Changing a minibinder against sigma24, round by round

The starting design was a 63-residue minibinder with two helices, the second of which lay along a largely helical face of its target, the DNA-directed RNA polymerase specialized sigma subunit, sigma24, from Eubacteriales. All structures here were modeled and all binding outcomes predicted from those models, with nothing measured.

Target sequence: MNKEELSRFIEIEKEIKQIKEELKKIAPEYRKDAVTGSTVSFPYIAHQVKIEGYDYNSFFRKVKKIENRLNKKLEELVDTKDKITDYIYNNIPDSELRQILMYKYIDGKSSKQIGEQMGWTSRTIERRLERWSKSCR

Starting binder sequence: QSDRLSERERLLAEFERARAALEAAEEEFENNPSSREELRRLARAQKAFLEVMVRILEKLRRV

Modelled complex:
């Protein structure tokens, strides 16, 4: 399992935040559609089918797209957590390194925060992670 | 008597209420598809349901 796969669980939070911001912006938009045909005189004559109202077709299309993304994120969240957890417990014999990896890739803690939890400096946490990453190659 | 519910039970109840409201709004719109008021209600119910889904995902991520 590489670093990209290990980081996937914490990346899901960023994607959920992006979806949340997109959802805030979605609303039916007012549209004043004019169907333009030949102009009979200067620009003040309009050939139009005037549709006053909000574009609900576009709204529901965007909403469905967001719903599909959220369903996929739910599946990814559960699946990714299980895969990372299983990998760490099946492949990392050192219990302290397992704790560091769980803090980093599941809880999303910084090396400073991990050091505070475990009683080590952030530099020590970073060195242990670097050594582990090199040995996995 | 304790009035406390676990956060997960509260989120599940909120999800079920939002889903039921969406289903009701869909049914009402299907019964009266020319109604602008039912269309607005459906749009609001759809957005509210997705907002609940976002909250559930945010809570599950942290647990």
């Amino acid at each position: 399992m590489n670093k990209e796969e290990l980081s996937r669980f914490i990346e899901i939070e960023k994607e959920i935040k992006q979806i949340k911001e997109e959802l805030k912006k979605i609303a039916p938009e007012y549209r004043k559609d004019a169907v333009t045909g030949s102009t009979v005189s200067f620009p003040y004559i309009a050939h139009q089918v005037k549709i006053e109202g909000y574009d609900y077709n576009s709204f529901f299309r965007k909403v469905k797209k967001i719903e599909n993304r959220l369903n996929k994120k739910l599946e990814e969240l559960v699946d990714t957590k299980d895969k990372i957890t299983d990998y760490i417990y099946n492949n990392i014999p050192d219990s302290e390194l397992r704790q560091i990896l769980m803090y980093k890739y599941i809880d999303g803690k910084s090396s400073k925060q991990i050091g505070e939890q475990m009683g080590w400096t952030s530099r020590t946490i970073e060195r242990r992670l670097e050594r582990w990453s090199k040995s996995c190659r | 008597q304790s009035d406390r519910l676990s956060e997960r039970e509260r989120l599940l109840a909120e999800f079920e209420r939002a889903r039921a409201a969406l289903e009701a709004a869909e049914e009402e719109f299907e019964n009266n598809p020319s109604s602008r008021e039912e269309l607005r209600r459906l749009a609001r119910a759809q957005k509210a349901f997705l907002e609940v889904m976002v909250r559930i995902l945010e809570k599950l991520r942290r647990v």

Near the beginning of the second helix, binder L39, L42, A43 and Q46 rested on a patch formed by target Y56, F59, F60 and V63. Further along, binder L50, M53, V54 and L57 covered an aliphatic stretch that included target I16, L23, I66, L70 and L74. Binder K47 hydrogen-bonded to the target backbone at L23, K24 and I26, while binder E58 and R61 formed salt bridges with target K20 and E13, respectively. Each round changed binder residues in the baseline, the best design up to that point.

Round 1 tried L39→N/A43→L, and predicted affinity decreased sharply. Binder L39 had packed against target Y56 and F60, and A43 against target Y56 and F59. The variant could not be placed reliably, so its contacts were unknown. Leucine may have crowded the space that alanine occupied, or the polar asparagine may have suited the aromatic rings poorly.

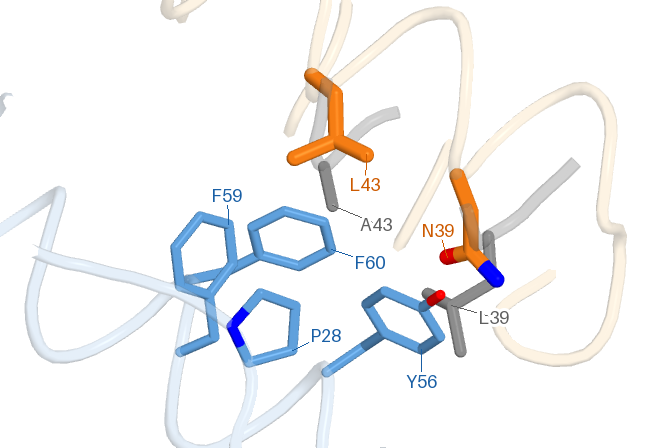
L39→N/A43→L beside target Y56, F59 and F60, with old side chains in gray, new ones in orange and target residues in blue. Throughout, dashed lines are the polar contacts of just the one model drawn; the text goes by what most predictions agree on, which may be fewer bonds.

In round 2, A43→I/E58→G had a strongly negative predicted effect. Again a bulkier residue replaced the alanine facing target Y56 and F59, and no dependable binding mode emerged. Glycine also removed the charge that had paired with target K20, and it tends to destabilize helices, so either change could have been responsible.

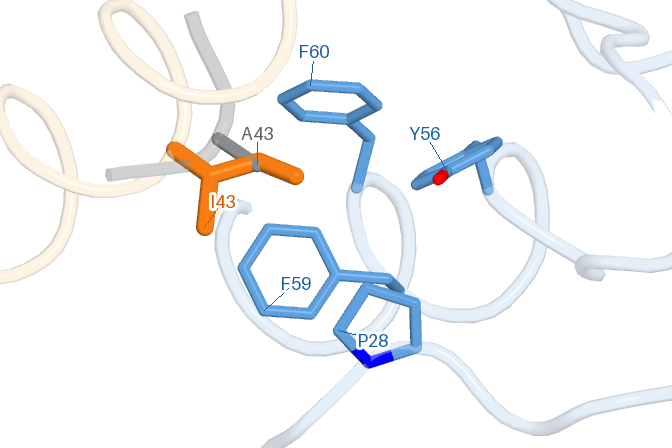
A43→I near target Y56, F59 and F60.

With Q46→L/L60→K in round 3, predicted affinity fell steeply. Binder Q46 had lain against target F60 and V63, while binder L60 only grazed target L74 and L77. The model found no convincing arrangement for the variant. Branched leucine might fit less well than glutamine even on a nonpolar patch, and lysine brought a charge close to the target's leucines.

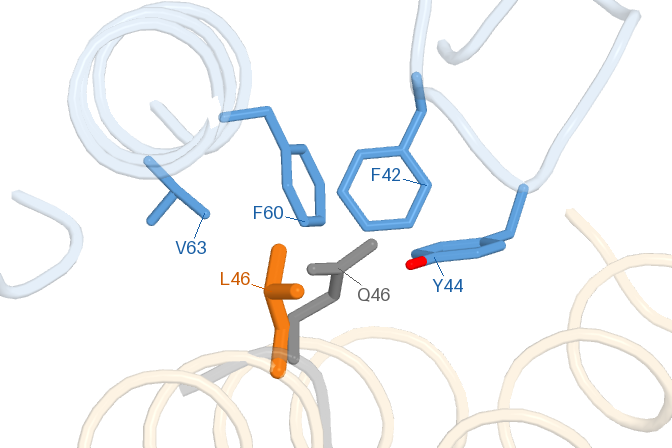
Q46→L among target F42, Y44, F60 and V63.

Round 4 combined L39→Y/E58→R/R61→N, with a large negative predicted effect. The variant's position on the target was uncertain. Arginine put a positive charge where glutamate had paired with target K20, and asparagine could not keep the salt bridge to target E13. Tyrosine also added bulk beside target Y56 and F60, leaving several plausible causes.

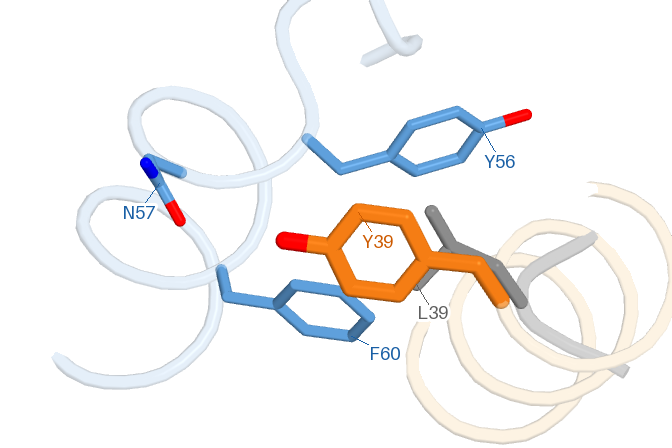
L39→Y near target Y56, N57 and F60, with the variant overlaid on the baseline's pose.

R36→Y/M53→Q/V54→S followed in round 5 and greatly decreased predicted affinity. Binder R36 had only brushed target E52, G53 and Y54, but M53 and V54 both packed on target L70, with V54 also reaching target K20. No reliable complex was obtained. Polar side chains are costly to bury without hydrogen-bond partners, which made the two changes over target L70 the likelier cause.

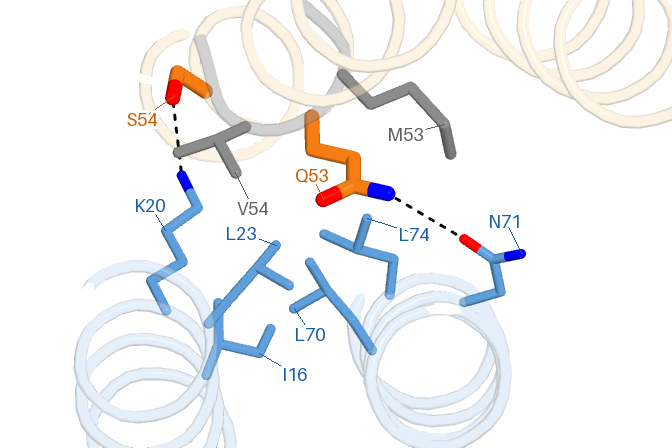
M53→Q/V54→S facing target K20, L23 and L70.

Round 6 introduced K47→F/L57→I/V63→Y, and the predicted effect was strongly negative. Phenylalanine could not supply the hydrogen bonds that binder K47 had made to the target backbone. Isoleucine, which branches closer to the main chain than leucine, altered the shape presented to target I16, L70 and L74. Binder V63 had bonded to target K81 through its backbone, which tyrosine could in principle also do. Without a trustworthy pose, these effects could not be separated.

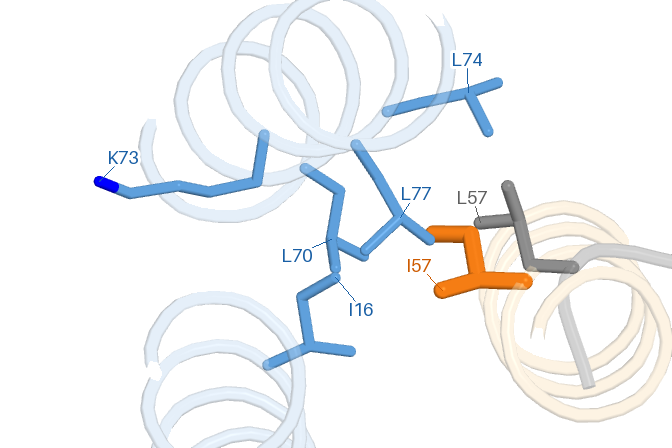
L57→I beside target I16, L70 and L74.

For round 7, the changes were R36→Q/L39→E/E51→D, and predicted affinity dropped a long way. The variant did not settle convincingly on the target. Glutamate placed a charge where leucine had met target Y56 and F60, a probable mismatch. Aspartate shortened the side chain that had touched target L23 and is less favorable in a helix, while the arginine lost at binder position 36 had made only marginal contact.

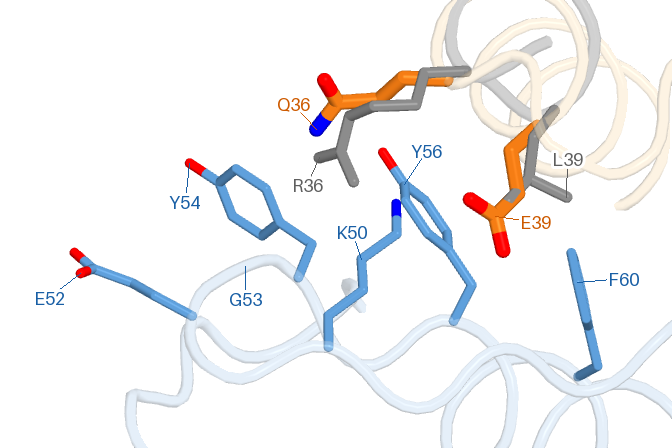
R36→Q/L39→E near target E52, Y54, Y56 and F60.

Round 8 tested D3→P/R4→K/E28→K, which left predicted affinity essentially unchanged. All three positions lay in the binder's first helix, and none touched the target consistently before or after. That probably explained why even a charge reversal and a proline near the chain's start were tolerated. The starting design remained the baseline.

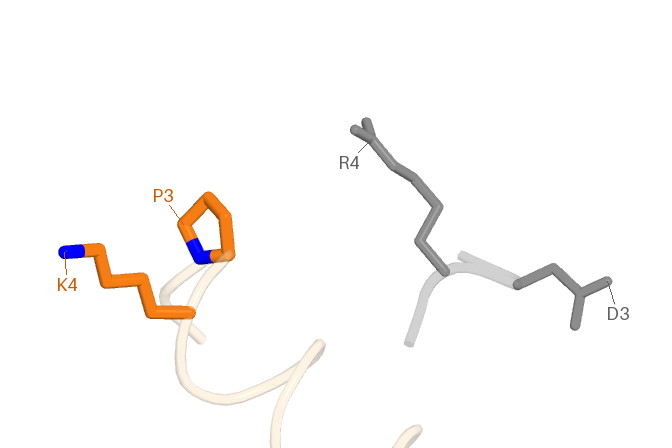
D3→P/R4→K, with the old binder overlaid on the new pose and no target residue close enough to draw.

In round 9, L22→M/R55→D increased predicted affinity. Neither position had a steady target contact in either model, although elsewhere binder Q46 gained packing on target F42 and binder R61 on target L77. The direct contacts did not explain the gain. Exchanging a positive charge for a negative one may have suited this lysine-rich target, but that change was not tested alone. Both changes entered the baseline.

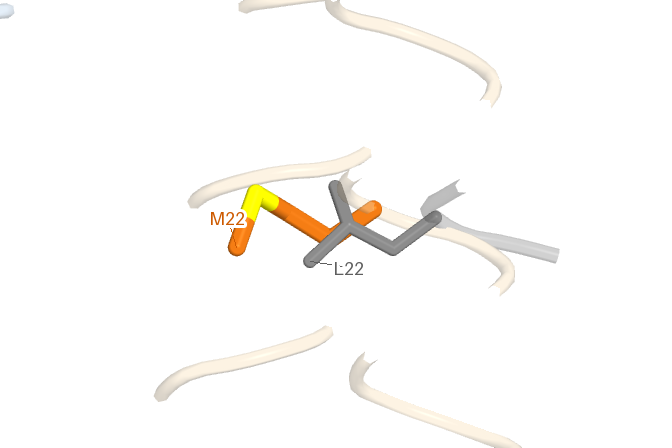
L22→M, with no target residue close enough to draw.

Round 10 made the changes R19→L/R61→Q, and predicted affinity decreased markedly. Binder R61 had packed on target F9, E13 and L77, formed a salt bridge with E13 and hydrogen-bonded to the backbone of target I106. Glutamine kept only the packing on E13 and L77. Binder position 19 lost its faint contact with target N71, while binder E58 gained packing on target K20. The losses at position 61 were the most visible, but that did not establish them as the cause.

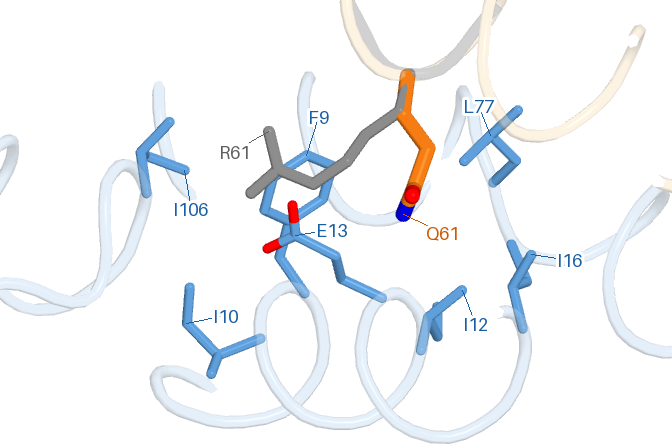
R61→Q near target F9, E13, L77 and I106.

K47→L/R61→S, in round 11, had a roughly neutral predicted effect. Leucine gave up the hydrogen bonds to the target backbone but packed on target L23, I26 and F59, and serine retained only the contact with target L77. The binder shifted, losing the contact between its Q46 and target F42 while bringing its R4, E58 and L60 against target D107, K20 and L77, respectively. New packing may have offset the lost polar bonds, so neither K47 nor R61 appeared indispensable. The baseline was kept.

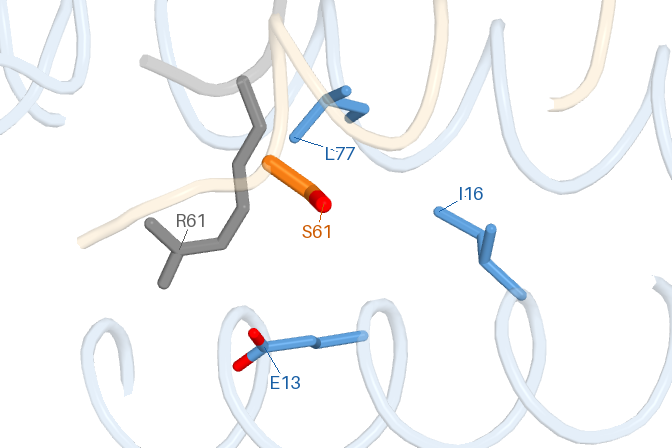
R61→S near target E13, I16 and L77, with the old binder overlaid on the new pose.

Round 12 paired E30→P/K47→N, and predicted affinity fell heavily. No credible pose was found. Asparagine probably offered neither lysine's reach to the target backbone at L23 and I26 nor leucine's nonpolar packing. Binder E30 had scarcely touched target P43, but a proline there could have distorted the first helix.

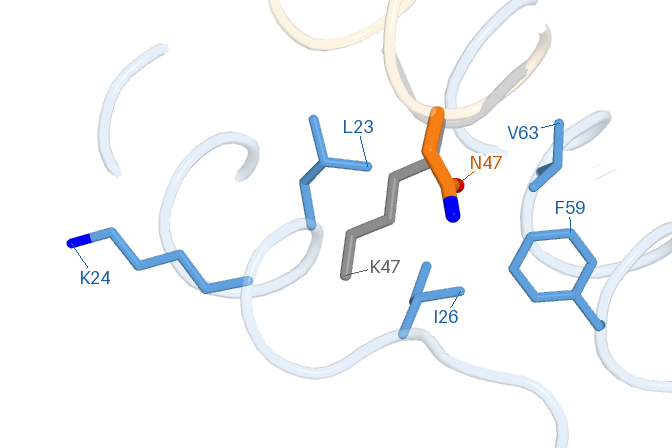
K47→N near target L23, K24 and I26, with the variant overlaid on the baseline's pose.

The predicted effect of R19→P/L50→Y in round 13 was strongly negative. Binder L50 had sat at the center of the interface, among target L23, V63, I66, E67 and L70, where a tyrosine ring may have been too large. Proline, replacing an arginine that just reached target N71, also risked breaking the middle of the first helix. The variant's placement was too uncertain to tell these apart.

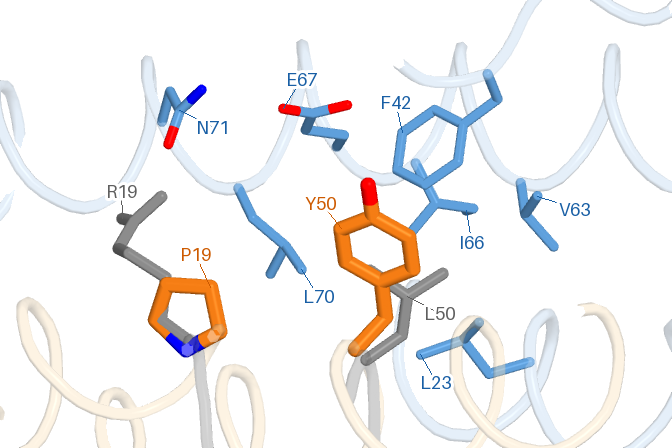
R19→P/L50→Y near target L23, V63, I66, L70 and N71.

Round 14 brought L39→I/L42→Y/R44→A, with little change in predicted affinity. In the baseline, binder L39 touched target V49, I51, Y56 and F60, whereas isoleucine kept only Y56. Tyrosine packed on target F60 as leucine had, and binder position 44 stayed out of contact. Binder Q46 also lost its contact with target F42. Extensive packing from position 39 therefore seemed unnecessary, and the changes were not carried forward.

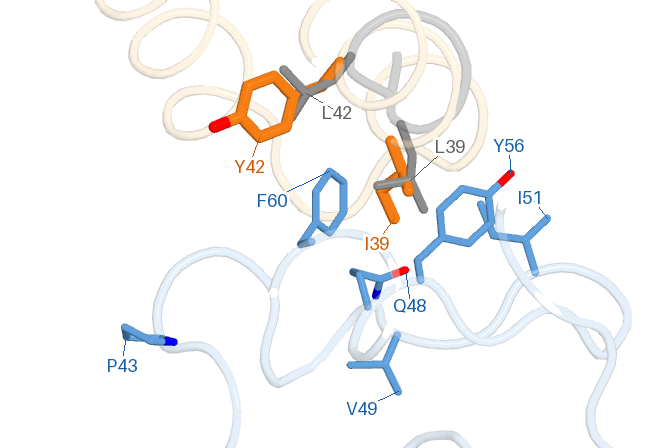
L39→I/L42→Y near target V49, I51, Y56 and F60.

Round 15 tried F15→Y/V52→E, and the predicted effect was positive. Binder F15 had made no steady contact, but tyrosine, with its added hydroxyl, hydrogen-bonded to target N71 and packed on target L74. Binder position 52 remained off the interface, and binder K47 lost its hydrogen bond and packing with target L23. The tyrosine was the more evident source of the gain, though the added negative charge may have helped. This variant became the baseline.

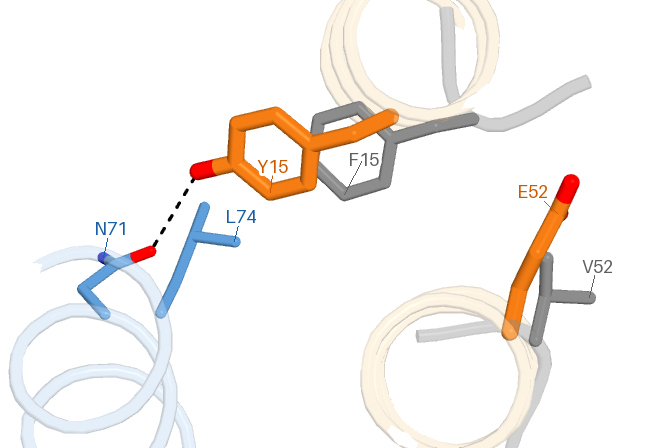
F15→Y/V52→E, shown with target N71 and L74.

After R8→L/R40→E in round 16, predicted affinity stayed about level. The salt bridges from binder R8 to target D82 and from binder R40 to target E52 both disappeared. Leucine made no steady contact, and glutamate only skimmed target Y56. Binder Y15 lost its contacts and L39 let go of target V49, while binder K47 regained its hold around target L23 and K24. Exposed salt bridges often contribute little because water competes for the charges, which may explain the tolerance. The baseline did not change.

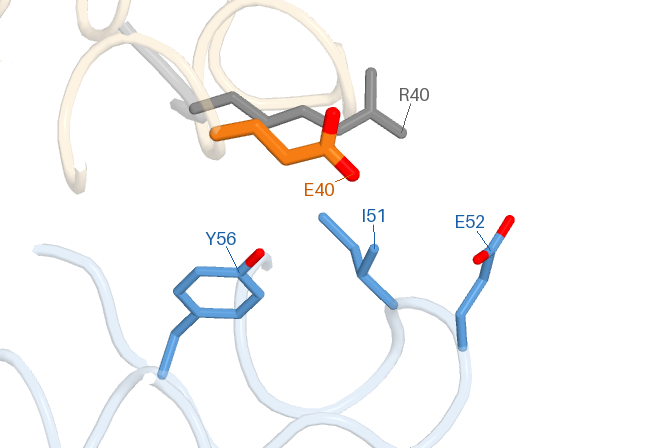
R40→E near target I51, E52 and Y56.

In round 17, L39→A/R40→E/E51→L raised predicted affinity. Alanine kept only the contact with target Y56, and glutamate exchanged the salt bridge to target E52 for a hydrogen bond to Y56. Leucine packed on target L23 as glutamate had, offering it a better chemical match. Elsewhere, binder L12 reached target L74, and binder Y15 added hydrogen bonds to the backbone of target L70 and N71. Binder F49, L50 and M53 lost contacts with target E67, L70 and N71, respectively. The smaller residue at 39 may have let the binder settle differently, but no single change could be credited. All three joined the baseline.

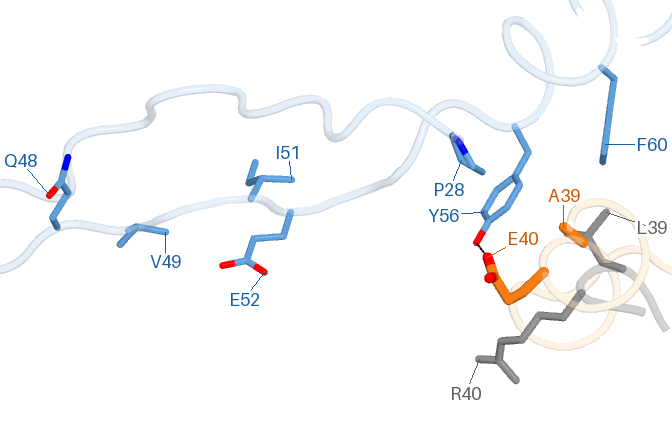
L39→A/R40→E near target E52, Y56 and F60.

Round 18 tested R8→K/E58→L, and predicted affinity decreased substantially. Lysine did not maintain the salt bridge to target D82. Leucine packed on target I16 but gave up the salt bridge to target K20, and binder Y15 lost its hydrogen bonds to the target backbone. Since losing R8 had been tolerated in round 16, the loss of E58 was the likelier cause. The baseline stood.

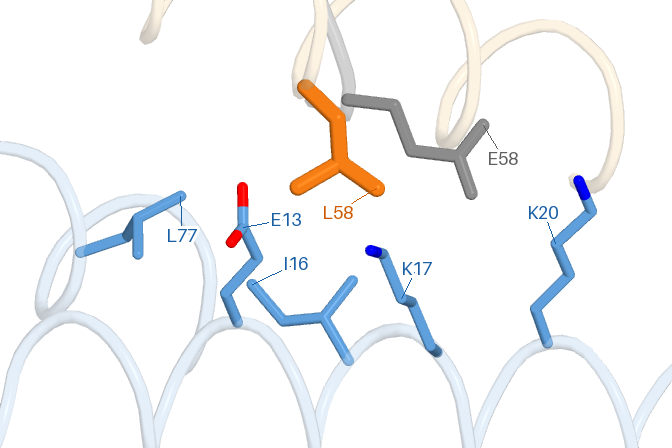
E58→L near target I16, K17 and K20.

The best design was the one from round 17, carrying F15→Y/L22→M/L39→A/R40→E/E51→L/V52→E/R55→D. Its predicted affinity was far higher than the starting design's, and its interface was modeled with confidence. Binder M22 now packed on target E67, and binder D55 joined E58 in pairing with target K20, contacts not seen when those changes first appeared.

Final binder sequence: QSDRLSERERLLAEYERARAAMEAAEEEFENNPSSREEAERLARAQKAFLLEMVDILEKLRRV

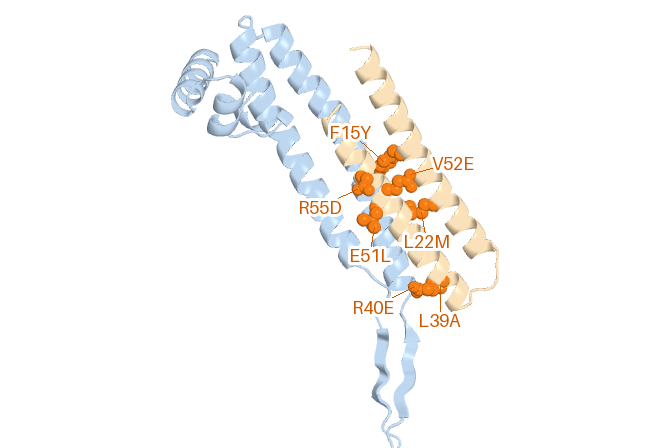
The whole final complex, with the target in pale blue, the binder in pale orange and side chains that differ from the start as orange spheres.

Taken together, the predictions favored a binder whose L50, M53, V54 and L57 formed a nonpolar ridge over the target surface around L23, L70 and L74, with leucine at 51 alongside. At the target's aromatic patch of Y56, F59 and F60, they favored alanine at binder positions 39 and 43, glutamine at 46, and leucine or tyrosine at 42. Around these, the best design offered acidic residues at 55 and 58 to target K20, glutamate at 40 to target Y56, and tyrosine at 15 to target L70, N71 and L74. Binder K47 and R61 made polar contacts, though a shifted pose managed without them.

The predictions disfavored variants with more bulk at binder positions 43 or 50, polar residues at 39, 53 or 54, or proline well inside the first helix, and every variant that lost E58. Because changes always came in groups, these preferences remained inferences, best supported where they recurred, as at positions 43 and 58.